Scientist: The target is a bacterial ArsR regulatory protein, with this sequence: MDTKKAAKIFKALSNPNRLELYFKIAEMHESSFPTDSECFVTDIISSLNIGAPTISHHIKELVNADLISTEKKGKFLICKVNEELIKEVSKLLSLQQQ

The starting minibinder is: SKEEEIIEIFKIFKDQFGEDKDTFARLMYHLLRKGGIKKVSLEELKAAAESTNWDEFLSYIAKVIVESSQDQ

Here is the predicted structure of the unmutated complex.
Amino acid sequence: MDTKKAAKIFKALSNPNRLELYFKIAEMHESSFPTDSECFVTDIISSLNIGAPTISHHIKELVNADLISTEKKGKFLICKVNEELIKEVSKLLSLQQQ
Amino acid sequence: SKEEEIIEIFKIFKDQFGEDKDTFARLMYHLLRKGGIKKVSLEELKAAAESTNWDEFLSYIAKVIVESSQDQ
């Protein structure tokens, strides 16, 4: 990962509400039971007390930075965290243990 | 020194946060845990962010990283 790509990631996560949204999506994906940990945007909206248009904008910013991906499933929108990207950031910052 | 190298990397990104060291602390806690550094709490990072300037705060984070690399 180069510094330019990392700067885009840090910029995307520098907004406190957007960072909290990212953490909520990541939290919903950490469960091993039930196995399909799908993060519905409607669940995020209800948990963060932030208006739906604001959350939609933050989701777009996170997608643009490749921090999350989205998929339409019927009438619902599913969010997934890009775990490989965060691992690359950790390597850049010398946070990896042997 | 390794601390100085880490501080220089963080200086590249801190400007994105302006004066909001608290948000930077929250992100750093997440990244530290993802990297396997679990000895610092979120409350400790937030307290350091509140009580220090940017240079002091980055030095604190770099020290945590280096000290964790020396632990077995």

Colleague: All the structures and binding outcomes here come from a model, and none has been measured.

Scientist: What does the first trial, F17->L in the binder's first helix, do?

Colleague: Predicted affinity is far lower, so the starting design remains the reference. The binder's F17 lies against target F10, L13 and S14, whereas the leucine variant cannot be placed reliably. That suggests the flat aromatic ring supplies something a branched side chain lacks.

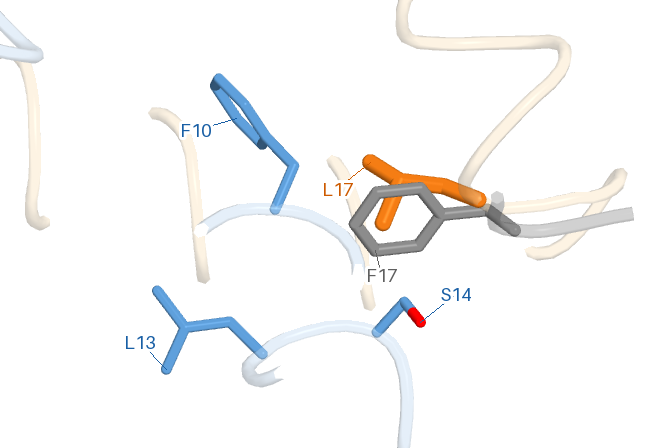
F17->L beside target F10, L13 and S14, with the old side chain gray, the new one orange and target residues blue. Only one of the repeated predictions is pictured each time, with dashes for its possible hydrogen bonds; the discussion ignores those that don't recur across predictions.

Scientist: And F17->H?

Colleague: It ranks worse. Histidine still meets target F10 and S14 but loses L13. New contacts from binder L31 and L32 do not compensate. A smaller, more polar ring probably suits this largely nonpolar patch less well.

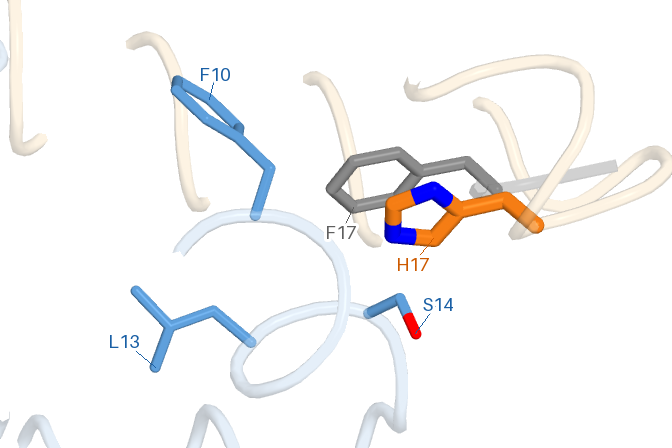
F17->H with target F10, L13 and S14.

Scientist: What about L27->P, in the second helix?

Colleague: That is a large predicted loss. Binder L27 nestles against target F10, L13 and L19, and with proline the model finds no dependable binding arrangement. Proline shortens the side chain and cannot donate a backbone hydrogen bond, so it may disturb both the packing and the helix.

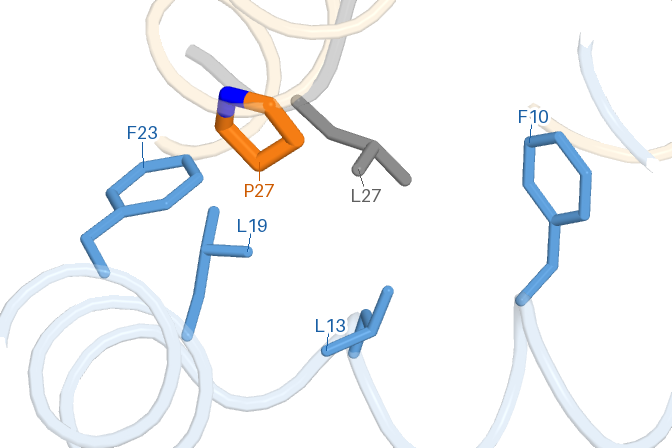
L27->P laid onto the reference pose, with target F10, L13, L19 and F23.

Scientist: How do I6->A and H30->F fare together?

Colleague: The pair is predicted to bind more tightly and becomes the reference. In the second helix, F30 keeps histidine's contacts with target Y22 and F23 and adds A26 and I86, a nonpolar setting that plausibly favors phenylalanine. In the first, I6 has no consistent partner, while A6 grazes target L95. Neither mutation is tried alone, so the credit cannot be divided.

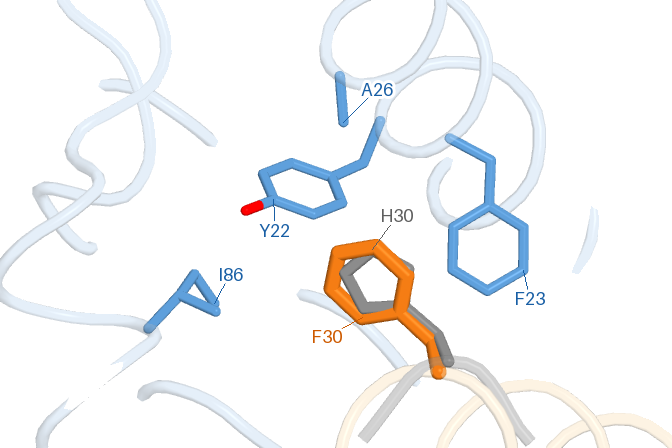
H30->F with target Y22, F23, A26 and I86.

Scientist: Suppose we add F13->I and G35->A?

Colleague: That scores below the reference. Binder F13, in the first helix, spans target A6, A7, F10 and L93, but isoleucine retains only F10. At the end of the second helix, A35 makes a backbone hydrogen bond to target S90, which glycine only skims. The reduced coverage at 13 is a plausible cause, though either mutation could contribute.

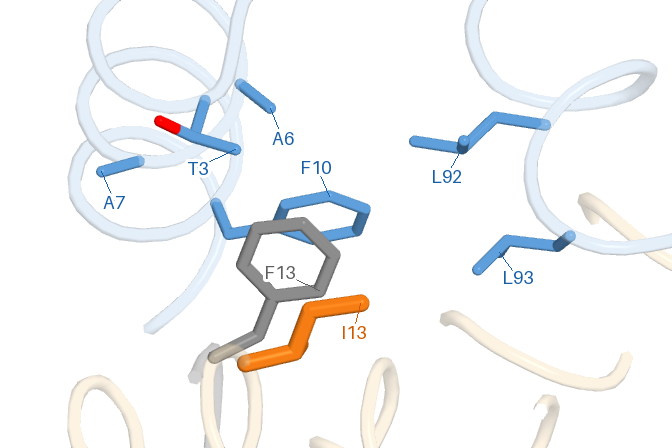
F13->I with target T3, A6, A7, F10, L92 and L93.

Scientist: What happens with F17->I?

Colleague: Predicted affinity is much lower. Isoleucine touches only target S14, giving up F10 and L13, and binder Q16 loses its backbone hydrogen bond to S14. As with leucine, hydrophobicity alone seems insufficient without the ring's shape and reach.

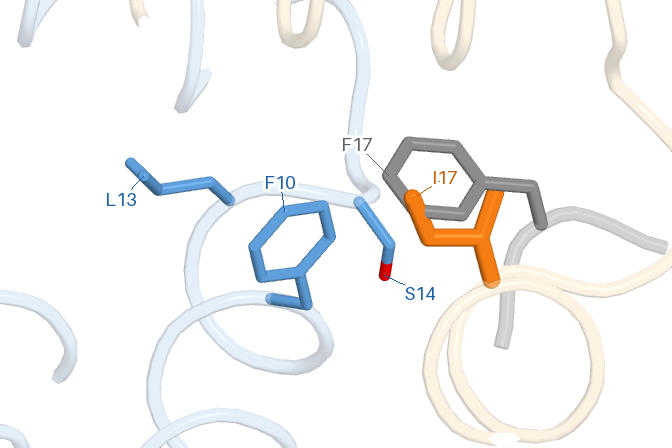
F17->I with target F10, L13 and S14.

Scientist: And F17->L combined with L27->E?

Colleague: It ranks far worse, with no trustworthy placement on the target. Both original residues contact target F10 and L13, where burying glutamate's charge should be costly. But F17->L alone already gives a large predicted loss, so glutamate's share is unknown.

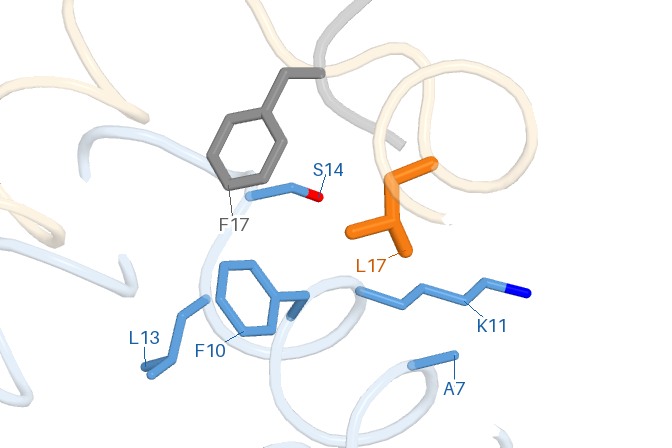
F17->L laid onto the reference pose, with target A7, F10, K11, L13 and S14.

Scientist: What comes of A6->R with F13->Y?

Colleague: Predicted affinity is about the same, and the reference stays. R6 hydrogen-bonds to the backbone of target S94, replacing alanine's light touch on L95. Y13 keeps target A6, A7 and F10 and exchanges L93 for L92. The preserved ring may explain the tolerance, or the two effects may cancel.

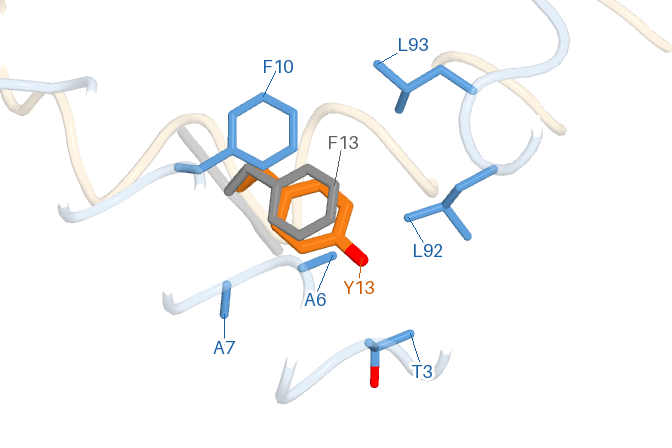
F13->Y with target T3, A6, A7, F10, L92 and L93.

Scientist: How about the binder's own F10->L, in the first helix?

Colleague: It scores level with the reference and is not kept. Phenylalanine rests against target L93, while leucine only brushes it, so close packing from this position appears dispensable.

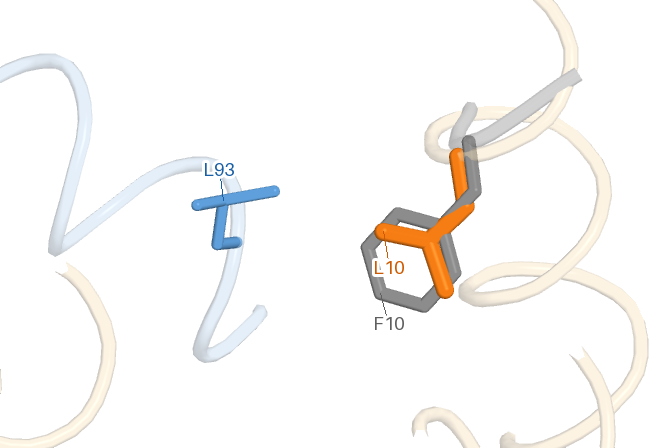
Binder F10->L with target L93.

Scientist: What does Q16->P do, also in the first helix?

Colleague: It brings a predicted gain and becomes the new reference. Glutamine contacts target K11 and has a backbone hydrogen bond to S14. Proline loses that bond but sits against both residues, and binder F13 now reaches target T3. Its compact, rigid ring may fit this surface well enough to outweigh the missing bond.

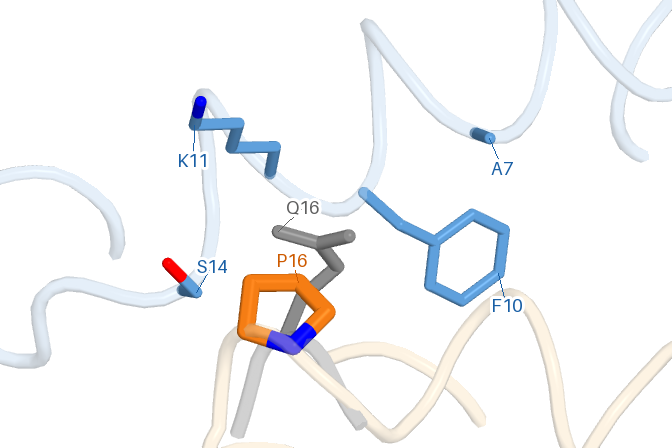
Q16->P with target A7, F10, K11 and S14.

Scientist: And F13->Y with K34->Y?

Colleague: This variant is predicted to bind more weakly. Y13 loses target T3 and L93. Binder K34, in the second helix, forms salt bridges with target E30 and E83, whereas uncharged Y34 only lies against I86 and K87. Y13 appeared in an earlier neutral pair, so I suspect the lost charge, but this trial does not isolate it.

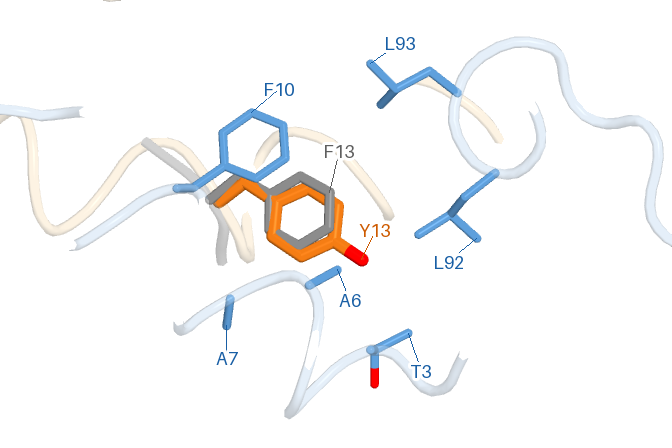
F13->Y with target T3, A6, A7, F10, L92 and L93.

Scientist: What about F24->L, in the second helix?

Colleague: It ranks worse. Both side chains touch target F10, so the direct contact does not explain the difference. Elsewhere, binder K2 loses target L95 and binder P16 loses S14, hinting that the larger ring helps position the first helix.

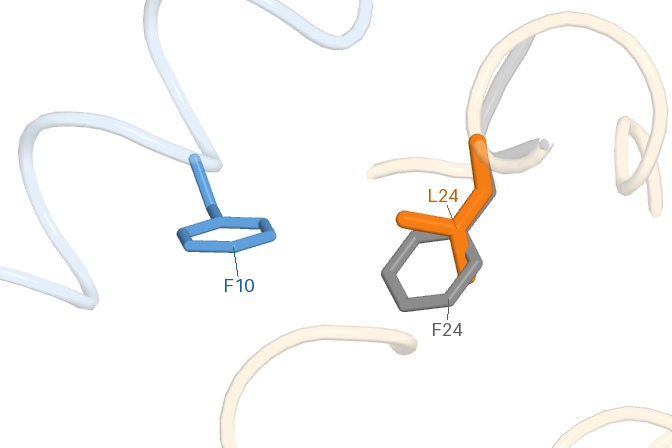
F24->L with target F10.

Scientist: How does R26->K fare, in that same helix?

Colleague: Predicted affinity is essentially unchanged, and the reference keeps arginine. Lysine preserves the salt bridge to target E20 and adds contact with F23. Either positive side chain seems to serve.

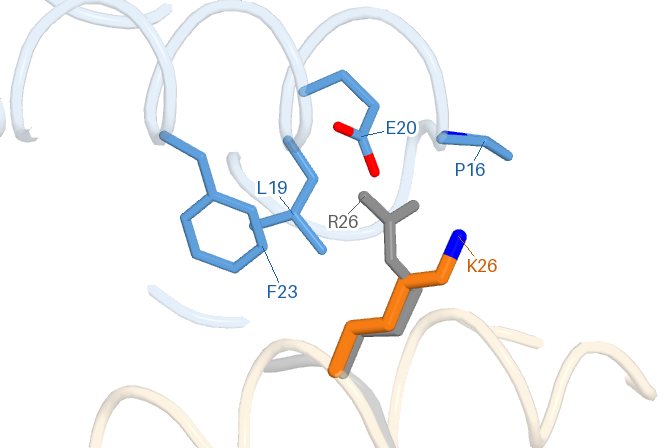
R26->K with target P16, L19, E20 and F23.

Scientist: And R26->K together with K34->R?

Colleague: That ranks about the same too, and is not adopted. This time K26 touches target F23 without bridging to E20. R34 keeps the bridge to target E30 but loses E83 and I86. Individual salt bridges therefore look expendable, at least while both positions stay positive.

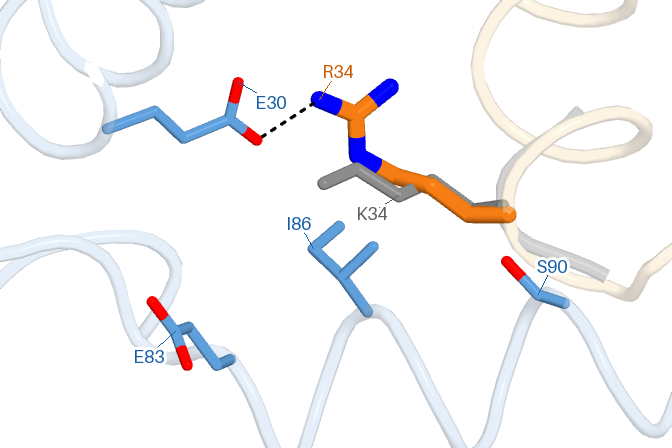
K34->R with target E30, E83, I86 and S90.

Scientist: What happens with F17->W and L31->F?

Colleague: The pair scores far below the reference. W17 keeps phenylalanine's partners, adds target L19 and hydrogen-bonds to the backbone of target F10. In the second helix, F31 retains leucine's contacts with target F10, I86, V89, S90 and L93 and adds L13. These additions do not explain the predicted loss. Larger rings may crowd the interface, as binder F13 loses target L92 and binder P16 loses S14, but neither mutation can be blamed separately.

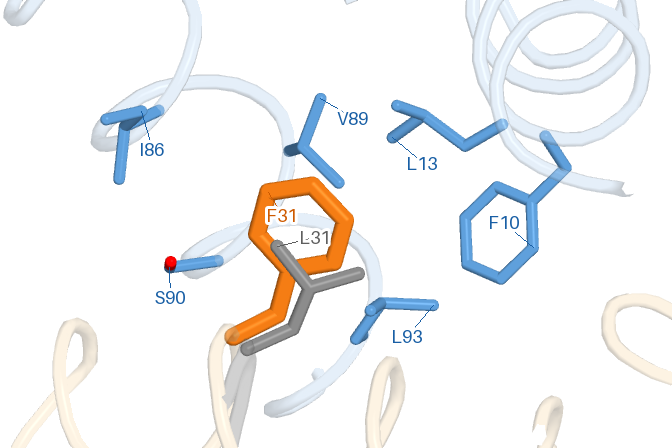
L31->F with target F10, L13, I86, V89, S90 and L93.

Scientist: And G35->E?

Colleague: There is no clear predicted change, so the reference stands. Glycine only skims target S90 and S94, while glutamate hydrogen-bonds to both and contacts K91. However, binder L31 loses its backbone hydrogen bond to S90 and binder F13 loses target L93, which may offset the additions.

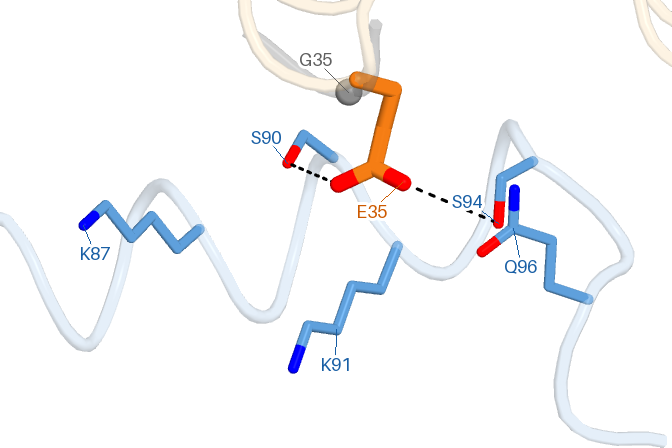
G35->E with target K87, S90, K91, S94 and Q96.

Scientist: Which design comes out best overall?

Colleague: The one carrying I6->A, H30->F and Q16->P. It ranks far better than the start and has a confidently predicted interface. Its sequence is: SKEEEAIEIFKIFKDPFGEDKDTFARLMYFLLRKGGIKKVSLEELKAAAESTNWDEFLSYIAKVIVESSQDQ

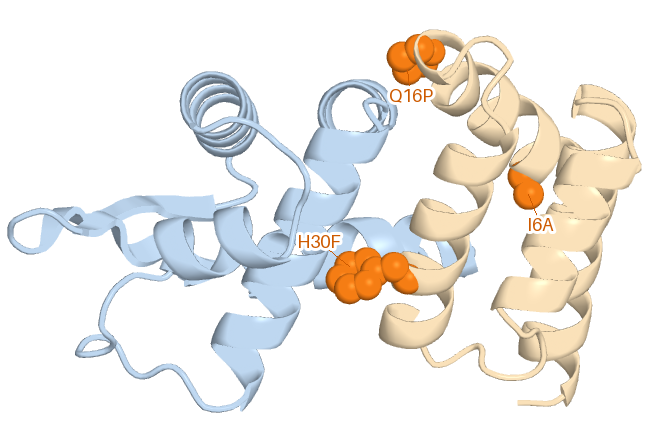
The final complex, with the target pale blue, the binder pale orange and side chains that differ from the start as orange spheres.

Scientist: So what does this target want from a binder?

Colleague: The predictions favor well-fitted nonpolar side chains around target F10, L13 and L93, supplied by binder F13, F17, F24, L27, M28 and L31. Phenylalanine is preferred at binder positions 17 and 24, and an aromatic ring looks useful at 13. They also favor proline at 16 against target K11 and S14, and phenylalanine at 30 against target Y22, F23 and I86, the latter in combination with alanine at 6. Lysine or arginine suits binder positions 26 and 34, near target E20, E30 and E83, while binder positions 10 and 35 show some freedom.

They argue against leucine, isoleucine or histidine at binder position 17, proline at 27, and enlarging 17 and 31 together. Extra contacts or hydrogen bonds alone do not ensure higher predicted affinity, and preserving the fit of the nonpolar core appears to matter more.